Researcher: A phenylalanine on a beta strand is the only aromatic residue at this site on a DEAD/DEAH box helicase family protein from Bacillota.

The target sequence, possibly a single domain, is: MSKSVIQGNIAASATARGNRVLFIVHRKELCQQITNTFAACGVDFSLCTVGMVQTVCRRLAKTPEPKLILVDEAHHILSQSYLSILQHFPGAVVLGFTATPQRMNEGGLGA

The starting minibinder is: MLNVDLRSPEPTPESFEVAVRAVDRLLDLDPNALIWYDDDPERGSVLRVQTPPERAEAVRELLKEAIRSAPDPEAFRVTVSPPPQ

The two are predicted to dock like this:
């Protein structure tokens, strides 16, 4: 199953319940594909932002406060760009997608 | 911090829907939760919630609730463990 479809269904359910979603990608060329998949999953884009990490970092004050932050490749969560976004939104639940969940326990982003 | 894991034997539409329900419920419980999701055709799927020990039982119960409405809830397993180092 494609990870973008899984991500899209999680985002769709969250937005249907009124929860704002921020999806962070590392590669700009994937933004349109992710947006198309999310639309097919029924995401309410009035409550969902799909943004490249560098753009979101530069525009934190203009980024609506999310309840859920989705990180496409979870190994990026410990990078400085991702950490600055997560620290700016400390009330958000962070969901990363990875094949190796143990490595994502080390940084303590939830600490 | 403790890991509360929801595991299923394979990434099926059923295990996927359970994971979606679990995330929805977690959004109401712990705004600082750090969650990982992975699905693997050979190893099944894991939704891992990293949470403070005082919340681990509440998270475990939420994950069990997400399982209970599944057609085969016994295919899923919820475990609590310390994070590996």

How do they meet?

Modeller: The binder's second strand pairs with the target strand carrying that residue, F97, while its first helix lies against the target's I6, I10 and S13. All structures here, and every shift in binding, are computed and have not been measured.

Researcher: What do N3K and L34K do in the binder?

Modeller: The prediction is about level with the start, which remains the baseline. In the first strand, K3 touches the target's N105 without the hydrogen bond N3 makes. In the second, K34 keeps contact with the target's L109 but loses V94.

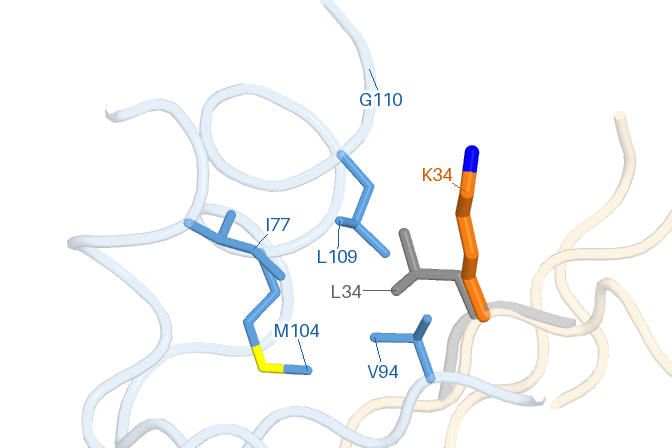
L34K beside the target's V94 and L109, with the old side chain gray, the new one orange and target residues blue. Throughout, dashed lines are the polar contacts of just the one model drawn; some don't hold up in repeat predictions, and the text doesn't count them.

Researcher: And L27Q, in the first helix?

Modeller: This mutant is expected to be a weaker binder. L27 rests on the target's N19, L68 and V93, with a backbone hydrogen bond to K67. Glutamine hydrogen-bonds to N19 and keeps L68 but loses the others. A polar amide probably suits this partly greasy spot less well.

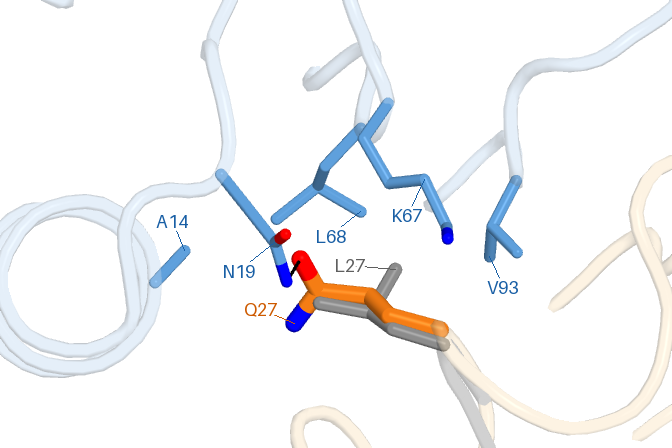
L27Q among the target's N19, K67, L68 and V93.

Researcher: What about P83A, in the tail?

Modeller: Predicted binding hardly moves. Proline only grazes the target's N105 and alanine has no lasting contact, so little seems at stake.

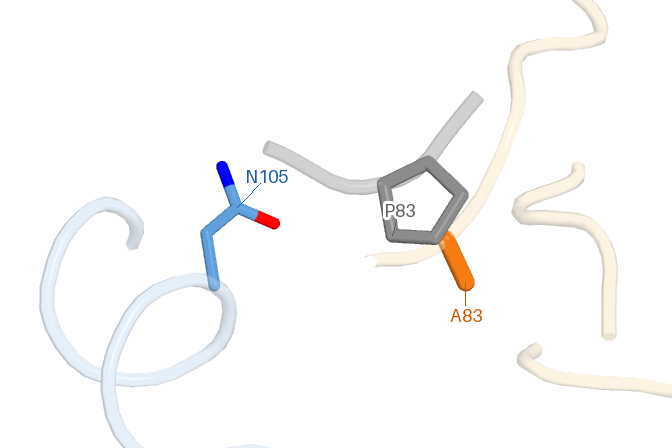
P83A near the target's N105.

Researcher: How do F16P and D24Y fare together?

Modeller: They come out far behind in the prediction, with no reliable bound arrangement. In the baseline helix, F16 lies on the target's M1, I6 and N9, while D24 hydrogen-bonds to S13 and touches R17. Proline may distort the helix, and tyrosine removes a negative charge near arginine. Either could be responsible.

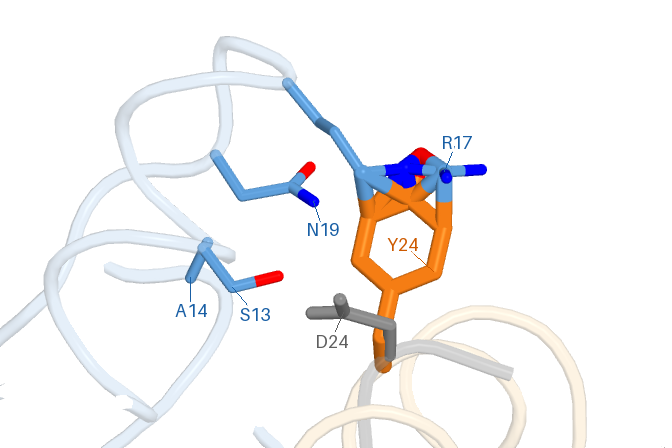
D24Y by the target's S13 and R17.

Researcher: What does P84R do?

Modeller: It ties with the baseline in the prediction. This tail position trades contact with the target's Q102 for E106, but despite the opposite charges no salt bridge appears.

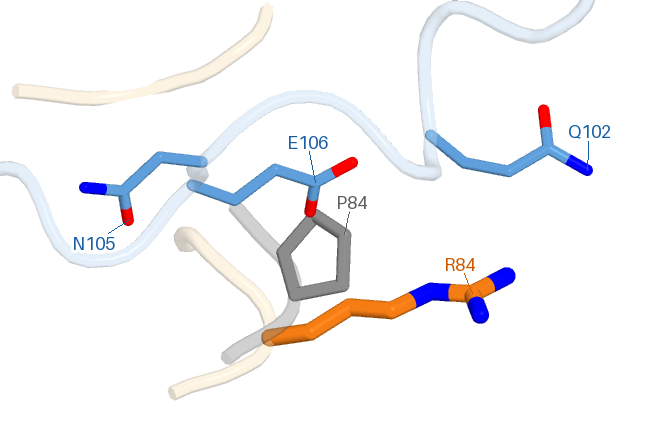
P84R with the target's Q102, N105 and E106.

Researcher: And N32G, in the loop before the second strand?

Modeller: That mutant is expected to be a stronger binder and becomes the baseline. Asparagine only brushes the target's P90, G91 and A92, whereas glycine makes backbone hydrogen bonds with G91 and A92. Having no side chain probably lets the loop bend into place.

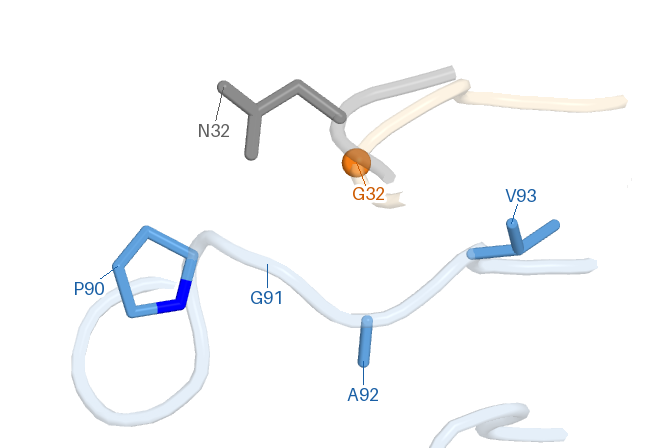
N32G beside the target's P90, G91 and A92.

Researcher: What happens with L34Y and I35L in the second strand?

Modeller: The pair comes out ahead in the prediction, and both are kept. Y34 retains leucine's contact with the target's V94 and also reaches L86. Like isoleucine, L35 sits on V93 and L95, its backbone bonded to V94 and G96. The binder's D28 also gains a salt bridge to K67. The ring's wider hydrophobic coverage may help, but neither change is tested alone.

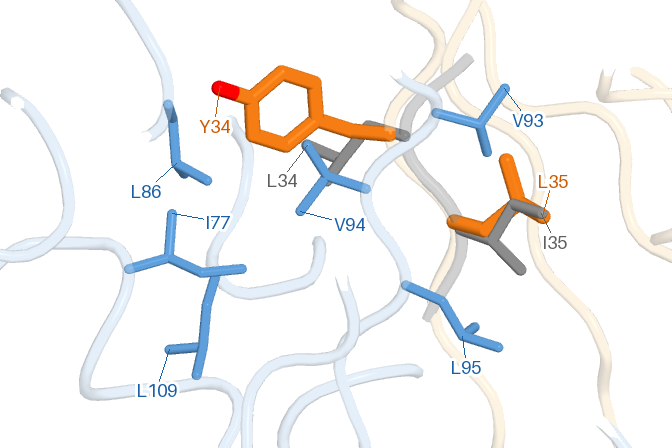
L34Y and I35L against the target's L86, V93, V94 and L95.

Researcher: How about L26Y with D40E?

Modeller: A much weaker binder is expected. In the first helix, Y26 presses on the target's V93, which leucine scarcely reaches. Position 40, in the second strand, has no steady contact either way. The binder's D28 switches its salt bridge from K67 to R17, while F16 loses I10 and D39 loses I6. The bulky ring may shift the helix, though D40E could contribute.

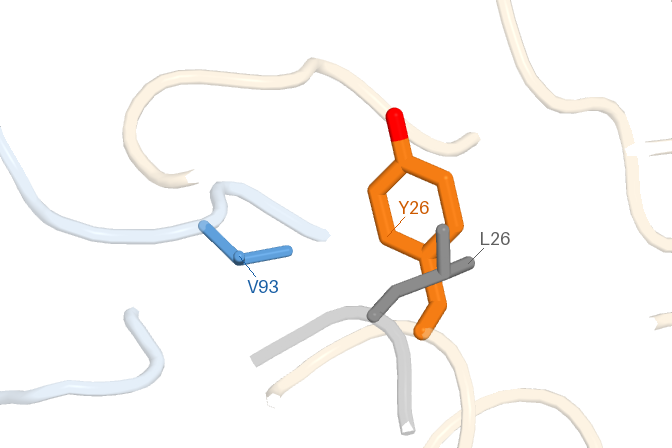
L26Y next to the target's V93.

Researcher: What about F16A?

Modeller: The prediction is essentially unchanged, so F16 stays. Phenylalanine covers the target's M1, I6, N9 and I10, and alanine reaches only M1. The binder's V20 picks up N9 and I10, which may compensate.

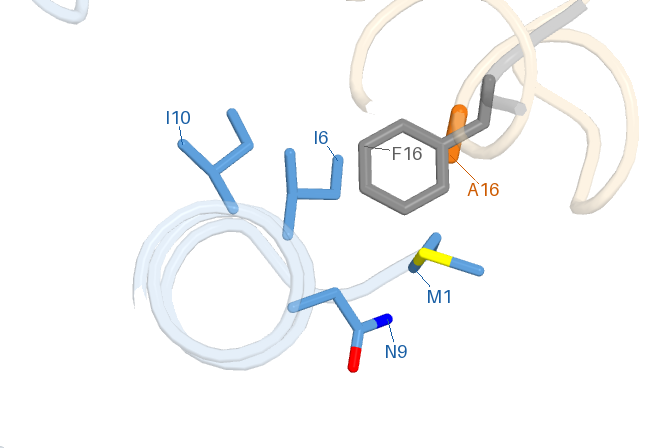
F16A facing the target's M1, I6, N9 and I10.

Researcher: And L27F?

Modeller: It falls far behind in the prediction. The ring keeps leucine's contacts with the target's N19, L68 and V93 and adds A14, so the contacts alone don't explain the drop. Taken with L27Q, it suggests that both shape and hydrophobicity matter here.

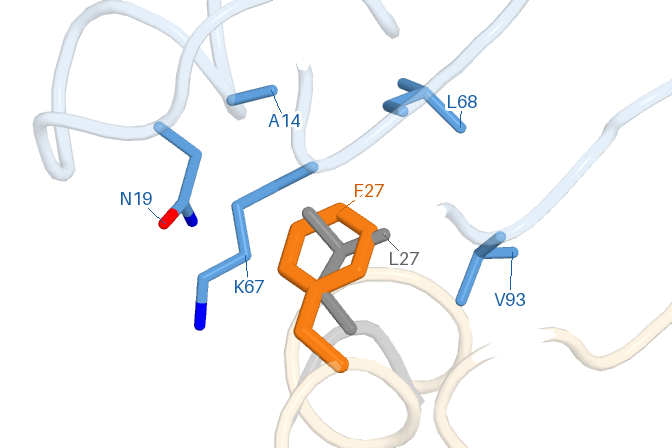
L27F among the target's A14, N19, L68 and V93.

Researcher: What does G32D do?

Modeller: Binding is expected to weaken. Aspartate loses glycine's backbone bonds to the target's G91 and A92, and the binder's D28 trades K67 for R17. As with asparagine, a side chain seems to hinder the loop's approach.

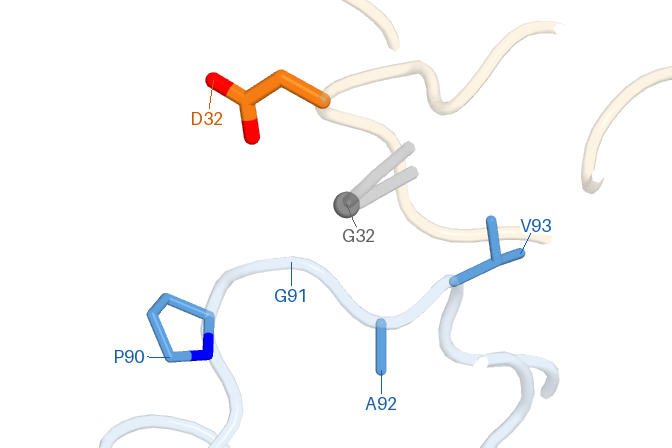
G32D near the target's G91 and A92.

Researcher: And R7N with G32L?

Modeller: This mutant comes out behind in the prediction. Position 7, in the first strand, has no steady target contact before or after. L32 loses the bonds to the target's G91 and A92, and neighbouring A33 loses its backbone bond to V94. That fits a preference for glycine, although R7N may play a part.

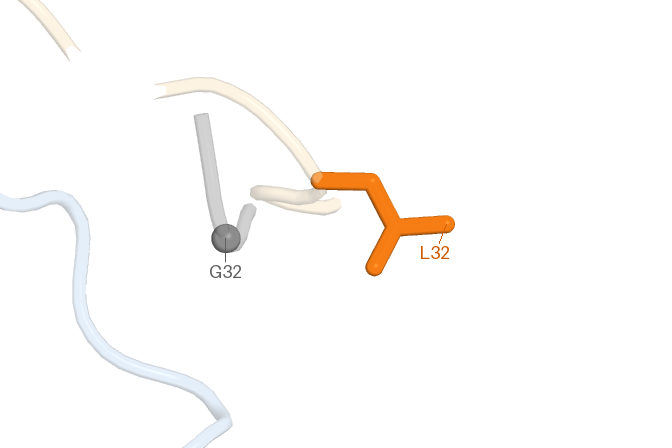
G32L with the old binder overlaid on the new pose, and no target residue near enough to draw.

Researcher: What about W36F, in the second strand?

Modeller: The prediction puts it ahead, making it the new baseline. Tryptophan by now touches only the target's G110, while phenylalanine settles against A74, I77, M104 and L109. The binder's Y34 also gains I77. The smaller ring probably fits this hydrophobic pocket better.

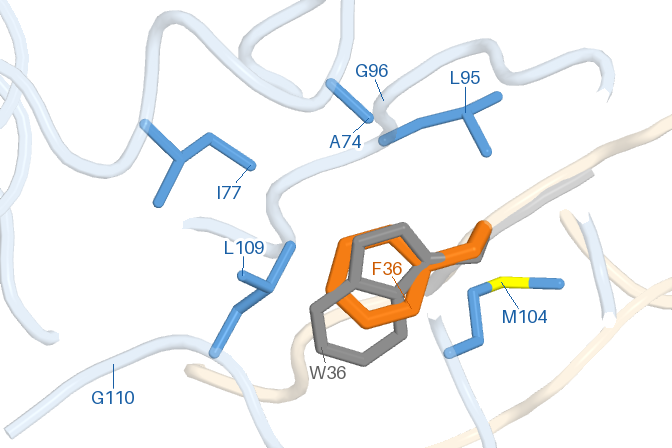
W36F with the target's A74, I77, M104, L109 and G110.

Researcher: How does F16W do?

Modeller: Predicted binding is much the same, and F16 remains. Tryptophan keeps the target's M1 and I6, adds V5 and gives up N9 and I10, which the binder's V20 takes over. With F16A, this suggests size matters little here.

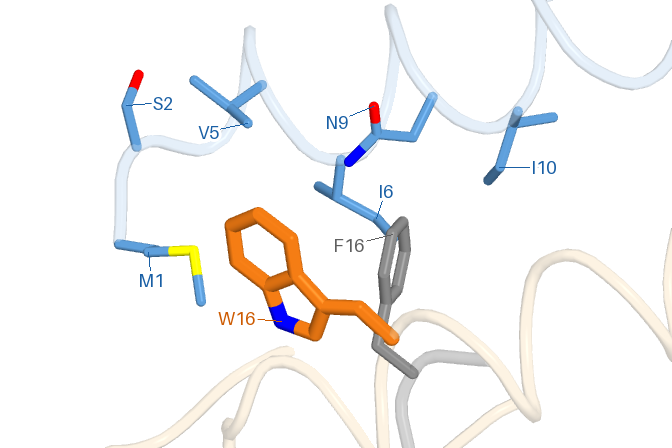
F16W along the target's M1, V5, I6, N9 and I10.

Researcher: And N3L with A66V?

Modeller: A stronger binder is expected, and both changes join the baseline. N3 only skims the target's M104 and N105, and L3 has no steady contact. Neither does alanine or valine at 66, in the second helix. The contacts don't explain the gain or say which change supplies it.

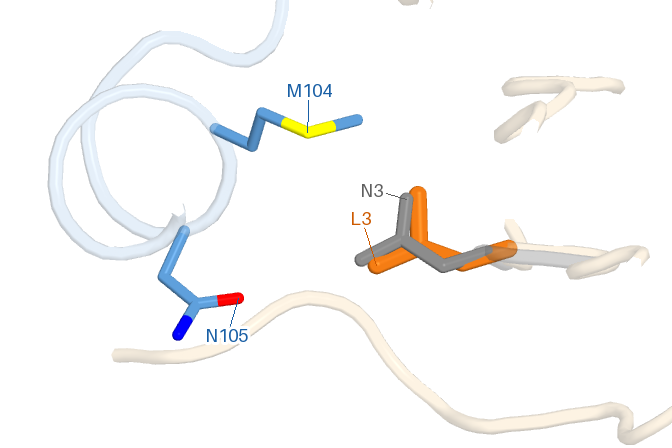
N3L near the target's M104 and N105.

Researcher: What about F36Y with R48W?

Modeller: They come out behind in the prediction. Y36 keeps the target's L109 but exchanges A74 and M104 for T98. In the third strand, R48 just brushes N105, whereas W48 lies on A99, T100 and P101. The hydroxyl may suit the hydrophobic pocket poorly, but the tryptophan could also be responsible.

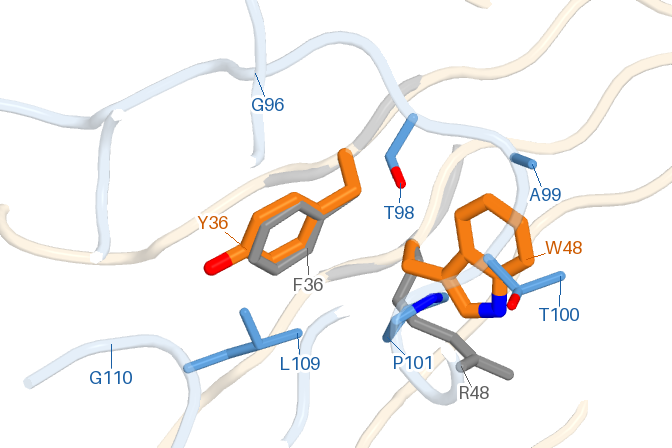
F36Y and R48W by the target's T98, A99, T100, P101 and L109.

Researcher: Which design is best overall?

Modeller: The one carrying N3L, N32G, L34Y, I35L, W36F and A66V, which is expected to bind far more strongly than the start.

Its sequence is: MLLVDLRSPEPTPESFEVAVRAVDRLLDLDPGAYLFYDDDPERGSVLRVQTPPERAEAVRELLKEVIRSAPDPEAFRVTVSPPPQ

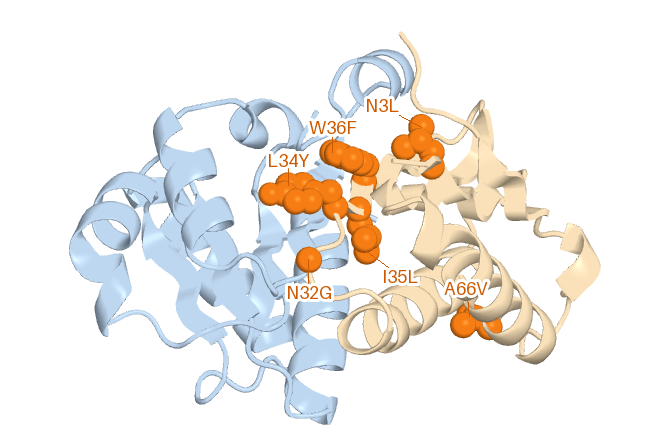
The final complex, with the target pale blue, the binder pale orange and side chains differing from the start as orange spheres.

Researcher: What does this target want from a binder?

Modeller: The predictions favor backbone pairing from binder positions 32 to 37 along the target's G91 to T98, with glycine at 32. Hydrophobic side chains flank that pairing: F36 in the pocket by A74 and M104, L35 on V93 and L95, Y34 by I77 and L86, and Y37 on I6 and F97. The helix does best with leucine at 27, and in the final model its acidic D24 and D28 meet the target's R17 and K67. Position 16 accepts small or aromatic residues, and tail positions 83 and 84 seem tolerant.

The predictions disfavor side chains at 32, glutamine or phenylalanine at 27, and tryptophan at 36. Proline at 16 and tyrosine at 24, 26 or 36 are also suspect, though each appears only alongside another change.